Scientist: The surface this nanobody covers is a helical stretch of a NIPSNAP family protein from Oricola, with charged side chains beside a hydrophobic patch.

The target is: MLYEMRVYEHVEGCADKVRQRFIEEVVPRLPGHGIELLGVFTDADSGMLTYLTRYEDEEARDKAWASFGGDEGWKAAKAASEANGPLIAKQHKTVLKPLVPGLPNS

The starting nanobody is: QVQLVESGGGLVQAGGSLRLSCTASGRPFIVLVTAWFRQAPGKERDRVSAIYSMDGYTWYHDSVKGRFTISRDNAKNTVYLQMNSLKPEDTAVYYCAALLMVSGGPRRYGYYWGQGTQVTVSS

Computed backbone of the complex, before any changes:
């Protein structure tokens, strides 16, 4: 199993838009693309969106995100939300190895 | 099945107030976000306000900021929209919608919509 943490550094003033889009447009689409979401959070100080995913392996992760990137509904939602520029300035992706068995799952 | 039922619409004079309610019921679910939309005749449905279940974060369209307040009563599974200082431009059918997570088997998400409630603001 491969675990990945992603952190989105939002563009100034866009924190609310990033979280709204993620919850409403991303989260409901993830299962259909084989992306298992373990948890979604905001950093209590910075407001940066942080979420955890799980995959069988690195190939499965890459295929799943390629599939998601091709989703017409998602592409439309992204284009609409970014009409005045991108919402996310930088993404940080960290591959994680589990140390304790029986981590929360669905 | 899951049902969303709106109430509290009606006719009110400009400057008046109404409180809309949206109650969710049915099989087990987890609410992620509840939103109010409105649609005037001949116009597209516009998002008015939303409340996020986990942290209580609220969002308002600029046209209603300071006049409308969204809130939630978890014990009653009900979301409210308090509409103050109403204007004729607020006349519309108001819909509640909720993004739900359905448990059991693979996780599934979906938007559910109420039937709508008419709000008419006379000058």

Numbering is sequential along each chain, with no antibody scheme. What touches what?

Colleague: All structures and outcomes here are computed, and none has been tested experimentally. In CDR2, the binder's Asp55 forms a salt bridge with target Arg19. Tyr57 lies against target Asp16 and Arg19, and Tyr52 against target Gln20 and Ile23. Target Glu24 meets binder Val33 of CDR1, framework Arg47 and Tyr52. In CDR3, Leu99 covers target Ile23 and Pro28, while Tyr109 covers target Val27, Pro28 and Pro31.

Scientist: Take the binder's aspartate 55 to valine, tyrosine 57 to phenylalanine and tyrosine 109 to phenylalanine. True or false: this mutant binds less tightly than the start.

Colleague: True, far less tightly by prediction, with no reliable pose. It removes the charge that pairs with target Arg19 and both tyrosine hydroxyls, but their effects can't be separated.

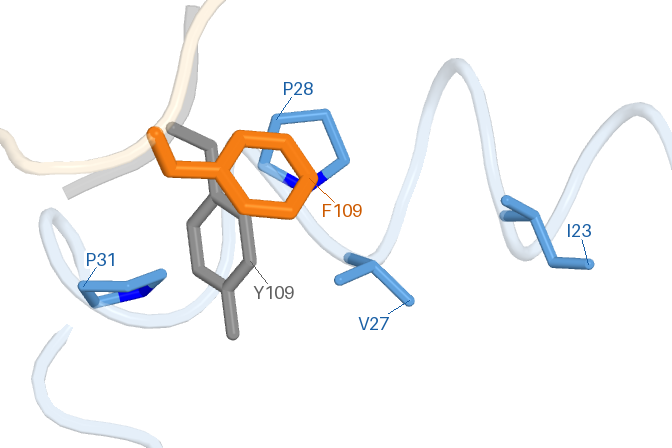
Tyrosine 109 to phenylalanine on the earlier pose, near target Ile23, Val27, Pro28 and Pro31, with the old side chain gray, the new orange and the target blue. Dashes in these pictures mark polar contacts in a single prediction; the text goes by what most predictions agree on, which may be fewer bonds.

Scientist: Does tyrosine 57 to tryptophan retain, exceed or fall short of the starting binding?

Colleague: It exceeds it in the model, becoming the best design so far. The hydrogen bond to target Asp16 disappears, but the ring still lies against Asp16 and Arg19, and binder Tyr52 now also rests on target Glu24. A broader aromatic face probably outweighs the lost bond.

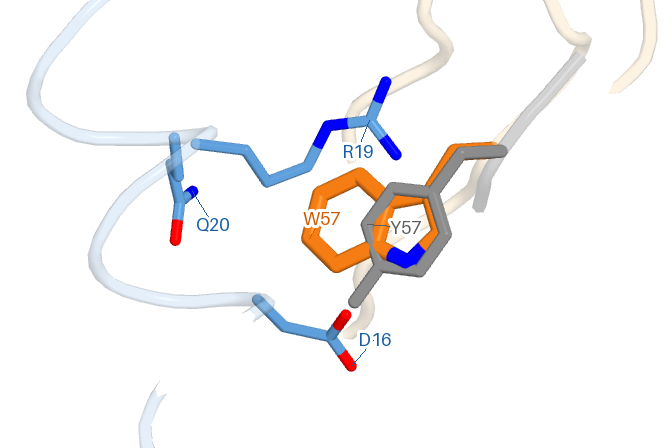
Tyrosine 57 to tryptophan beside target Asp16, Arg19 and Gln20.

Scientist: What do tryptophan 57 to glutamine and tyrosine 111 to lysine do to the complex's strength?

Colleague: They are predicted to weaken it greatly, leaving the pose uncertain. The ring over target Arg19 goes, as does the CDR3 tyrosine that hydrogen-bonds to target Glu24's backbone. Either loss could matter.

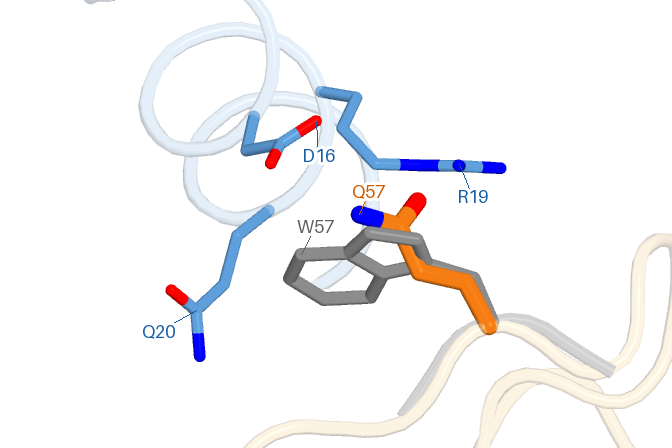
Tryptophan 57 to glutamine on the earlier pose, near target Asp16, Arg19 and Gln20.

Scientist: Is proline 106 to arginine, in CDR3, an improvement on the best design so far?

Colleague: No, it's predicted to be on par, and isn't kept. Neither side chain touches the target consistently, which may explain the indifference.

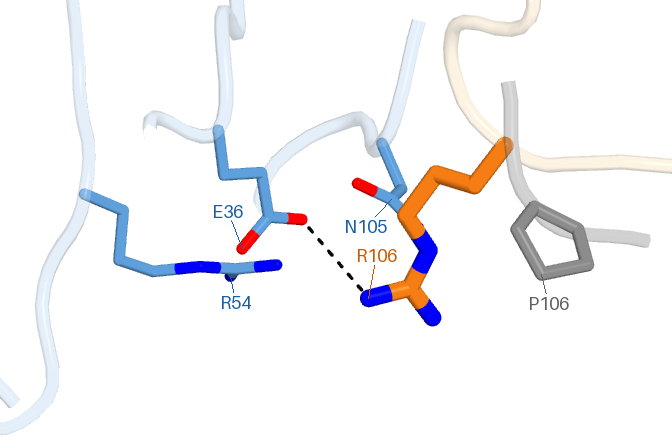
Proline 106 to arginine near target Glu36, Arg54 and Asn105.

Scientist: Combine valine 102 to phenylalanine, proline 106 to arginine and arginine 107 to proline. True or false: binding is weaker.

Colleague: False; it's predicted to be tighter, and all three CDR3 changes carry forward. Binder Arg106 now lies against target Glu36, and binder Trp59 gains contact with target Gln20. Position 107 trades a hydrogen bond to target Leu37's backbone for a glancing contact with Pro31, while 102 still makes no lasting contact. Moving the proline may reshape the loop, but no one change earns the credit.

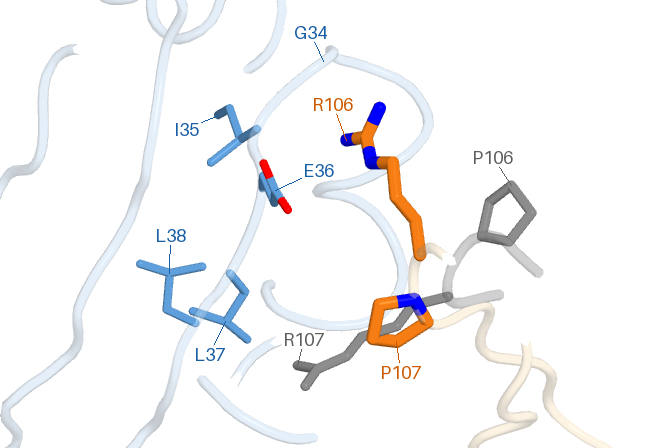
Arginine 107 to proline and proline 106 to arginine beside target Ile35, Glu36 and Leu37.

Scientist: With aspartate 55 to glutamate, leucine 99 to threonine and glycine 105 to arginine, is binding retained, exceeded or reduced?

Colleague: Sharply reduced in the prediction, with no dependable pose. Glutamate's extra length may misplace the charge facing target Arg19, and threonine offers less hydrophobic surface to target Ile23 and Pro28. Binder Gly105 has no stable contact to lose.

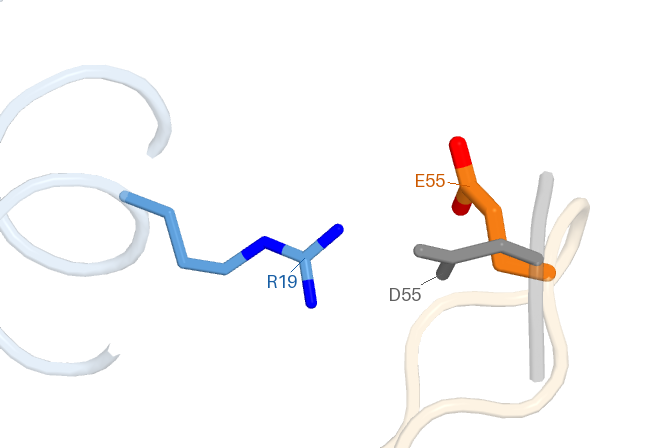
Aspartate 55 to glutamate on the earlier pose, near target Arg19.

Scientist: What does arginine 106 to leucine do to the complex?

Colleague: Nothing notable to its predicted strength, so arginine stays. Leucine also rests against target Glu36, suggesting this contact needs no positive charge.

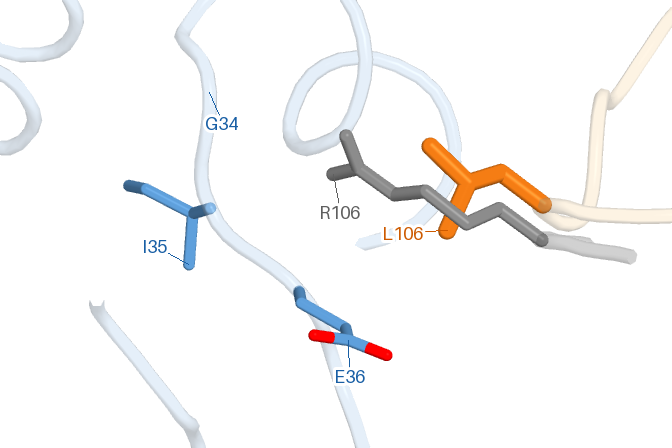
Arginine 106 to leucine beside target Gly34, Ile35 and Glu36.

Scientist: Are tryptophan 57 to glutamine, arginine 106 to alanine and tyrosine 111 to serine an improvement?

Colleague: No, a big predicted step backward, without a trustworthy pose. Binder position 106 has been tolerant, so I suspect the rings lost from over target Asp16, Arg19, Gln20 and Glu24.

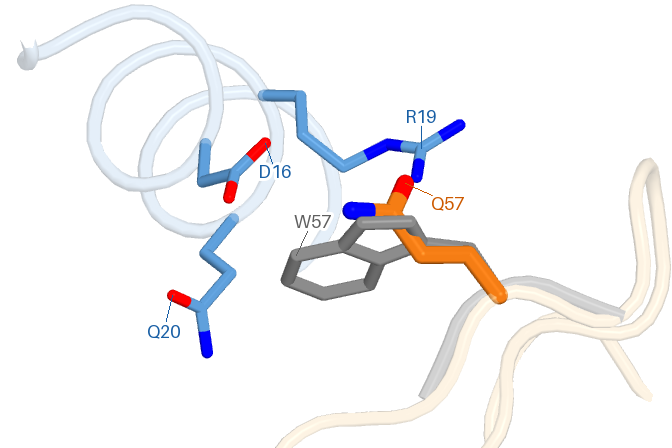
Tryptophan 57 to glutamine on the earlier pose, with target Asp16, Arg19 and Gln20.

Scientist: Consider tyrosine 52 to histidine, aspartate 55 to valine and arginine 108 to tyrosine. True or false: the mutant binds less tightly than the best design so far.

Colleague: True, much less tightly as modeled, and its placement is unresolved. Histidine may be too short to reproduce binder Tyr52's hydrogen bond to target Glu24, and valine can't form the salt bridge with target Arg19. Binder Arg108, in CDR3, only grazes target Pro31 beforehand.

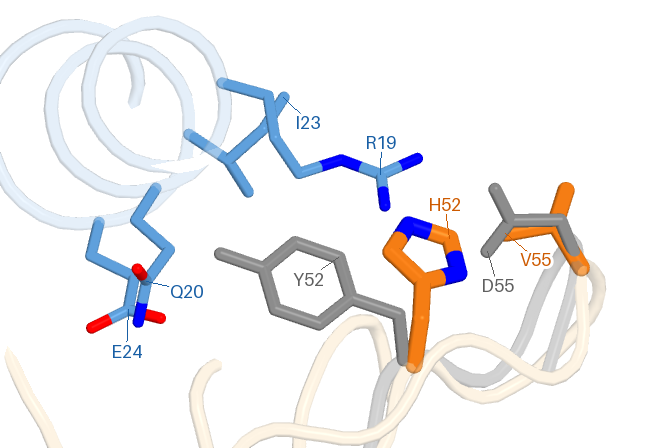
Tyrosine 52 to histidine and aspartate 55 to valine on the earlier pose, near target Arg19, Gln20, Ile23 and Glu24.

Scientist: Do glycine 105 to arginine and tyrosine 109 to valine match, exceed or fall short of the best design so far?

Colleague: Predicted binding falls far short. Valine touches target Val27 and Pro28 but no longer Pro31, and binder Tyr52 loses target Gln20. Reduced coverage is a plausible cause, though binder Arg105, without lasting contacts, could also disturb the loop.

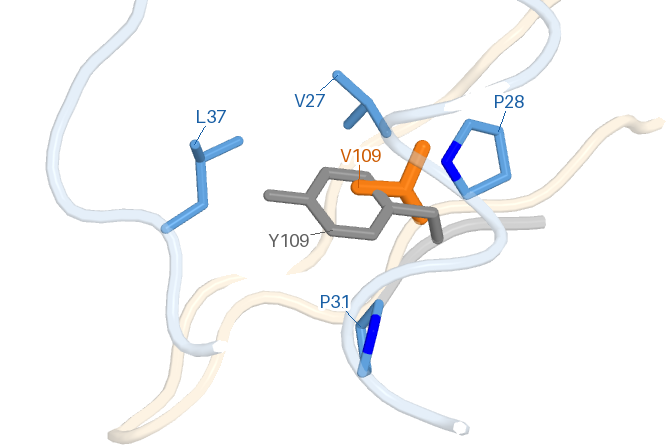
Tyrosine 109 to valine beside target Val27, Pro28, Pro31 and Leu37.

Scientist: How does tyrosine 109 to histidine alone affect the complex?

Colleague: It greatly weakens the modeled binding. Histidine keeps target Pro28 but exchanges Val27 and Pro31 for Arg29. Binder Tyr111 loses its packing and backbone bond at target Glu24, hydrogen-bonding to the side chain instead. A smaller, more polar ring seems ill suited to this hydrophobic patch.

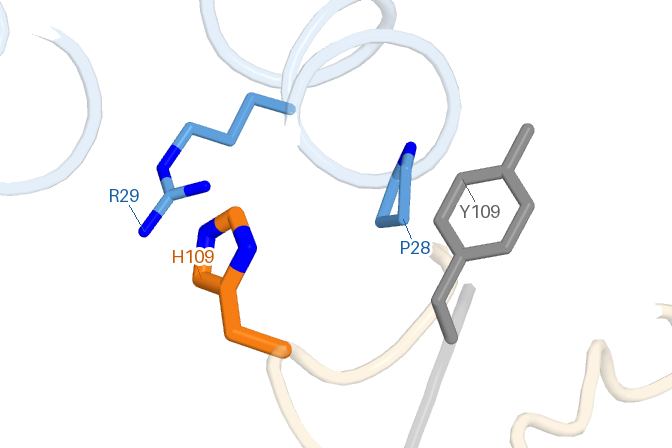
Tyrosine 109 to histidine near target Pro28 and Arg29, with the old binder laid onto the new pose.

Scientist: Is aspartate 55 to glutamate with tyrosine 109 to phenylalanine an improvement?

Colleague: No, predicted binding is far worse. Phenylalanine keeps tyrosine's contacts, but glutamate loses the salt bridge to target Arg19, and binder Trp57 loses target Asp16 and Gln20. That points toward side-chain length at 55, without ruling out the missing hydroxyl.

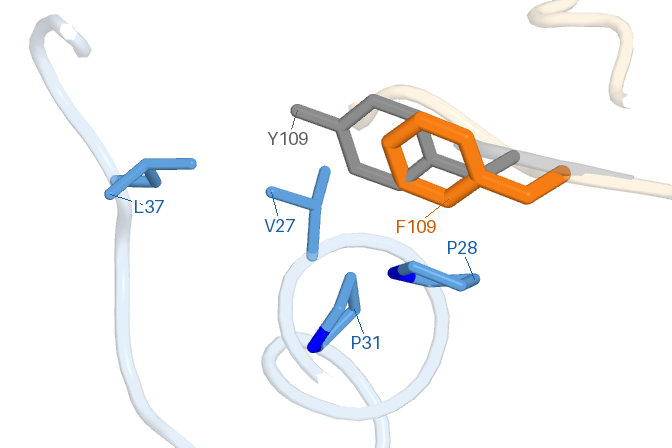
Tyrosine 109 to phenylalanine beside target Val27, Pro28, Pro31 and Leu37.

Scientist: Take tyrosine 52 to phenylalanine, tyrosine 109 to arginine and tyrosine 111 to histidine. True or false: binding is weaker.

Colleague: True, far weaker by prediction, with no clear pose. Both tyrosines that hydrogen-bond to target Glu24 are replaced, and a charge replaces the ring over the hydrophobic patch. Any of these could contribute.

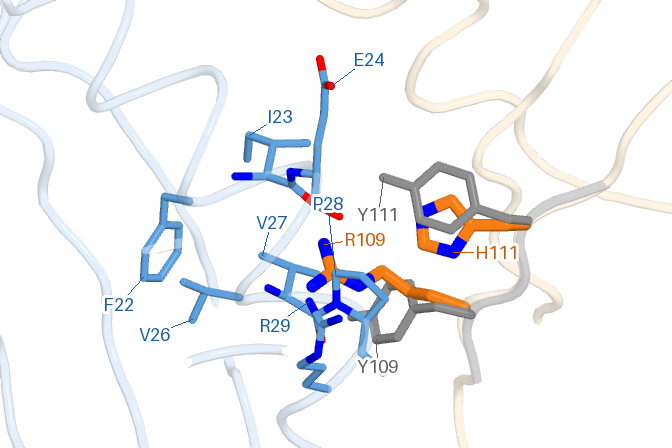
Tyrosine 109 to arginine and tyrosine 111 to histidine on the earlier pose, near target Glu24, Val27 and Pro28.

Scientist: With methionine 54 to glutamine and methionine 101 to arginine, is binding retained, exceeded or reduced?

Colleague: Exceeded, by prediction, making this the best design so far. Neither position, in CDR2 and CDR3 respectively, consistently touches the target before or after, so contacts don't explain the gain.

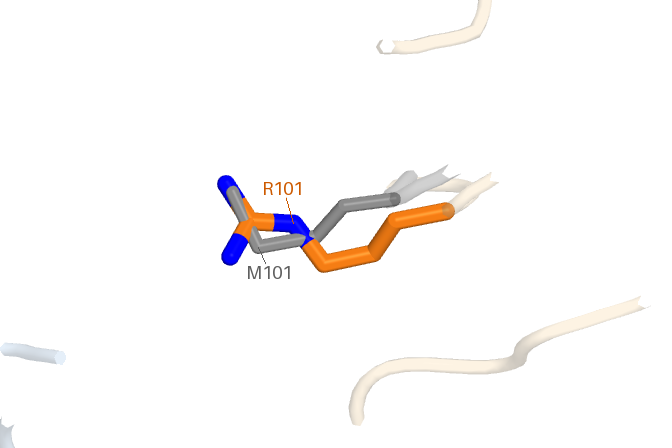
Methionine 101 to arginine, with no target residue close enough to draw.

Scientist: What do tyrosine 109 to tryptophan and tyrosine 111 to serine do to the complex?

Colleague: They weaken it severely in the prediction, and no convincing pose emerges. Tryptophan may fit poorly against target Val27, Pro28 and Pro31, while serine probably can't reach target Glu24's backbone.

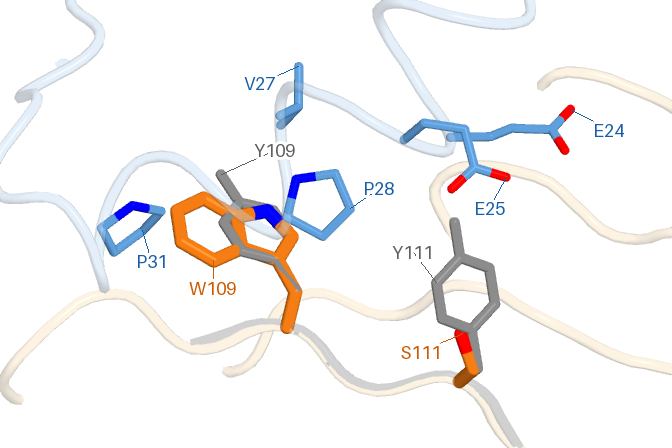
Tyrosine 109 to tryptophan and tyrosine 111 to serine on the earlier pose, near target Glu24, Val27, Pro28 and Pro31.

Scientist: Do valine 33 to threonine and leucine 99 to lysine improve things?

Colleague: No, expected binding drops steeply, and the pose is in doubt. Both put polar groups where nonpolar side chains meet target Glu24 and Pro28, and burying those groups may be costly.

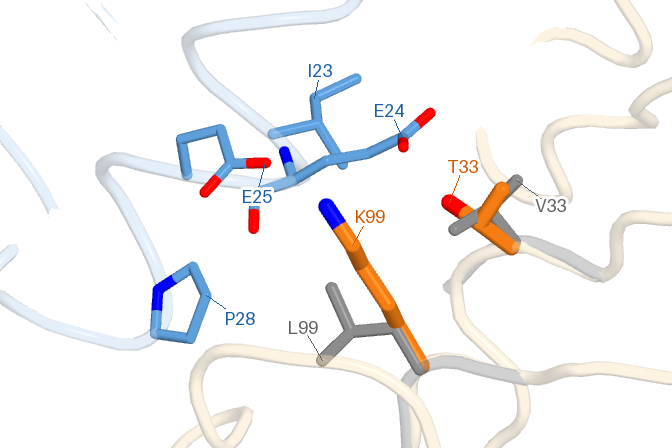
Leucine 99 to lysine and valine 33 to threonine on the earlier pose, near target Ile23, Glu24 and Pro28.

Scientist: Take tyrosine 52 to asparagine with tyrosine 109 to phenylalanine. True or false: this mutant binds less tightly.

Colleague: True, the predicted loss is large, with no settled pose. Asparagine probably can't span target Gln20, Ile23 and Glu24 as tyrosine does. Phenylalanine at 109 never appears alone, so its share is unknown.

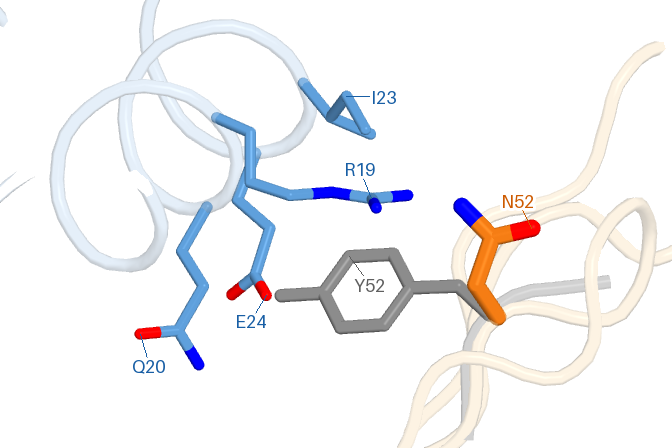
Tyrosine 52 to asparagine on the earlier pose, near target Arg19, Gln20, Ile23 and Glu24.

Scientist: Which design is best overall?

Colleague: The one carrying Gln54, Trp57, Arg101, Phe102, Arg106 and Pro107. It has a confidently modeled interface and is predicted to bind far better than the start.

Its sequence is: QVQLVESGGGLVQAGGSLRLSCTASGRPFIVLVTAWFRQAPGKERDRVSAIYSQDGWTWYHDSVKGRFTISRDNAKNTVYLQMNSLKPEDTAVYYCAALLRFSGGRPRYGYYWGQGTQVTVSS

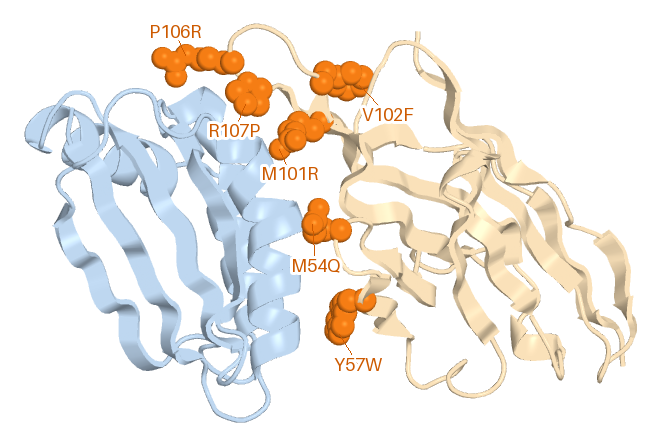
The final complex, with the target pale blue, the binder pale orange and side chains that differ from the start as orange spheres.

Scientist: So what does this target want from a binder?

Colleague: The predictions favor a short acidic side chain at binder position 55 for target Arg19, and tryptophan at 57 across target Asp16, Arg19 and Gln20, with binder Trp59 also on Gln20. Around target Glu24, they favor the binder's Val33, Arg47 for a salt bridge, and Tyr52 and Tyr111 for hydrogen bonds. The target's Val27, Pro28 and Pro31 patch suits binder Tyr109, with nonpolar Leu99 on Pro28. Binder position 106 is forgiving.

They argue against shrinking the interface rings, lengthening or neutralizing binder Asp55, or putting polar side chains on the hydrophobic patch. Most of those warnings come from combined changes; only the preferences for tryptophan over tyrosine at 57 and tyrosine over histidine at 109 rest on single changes.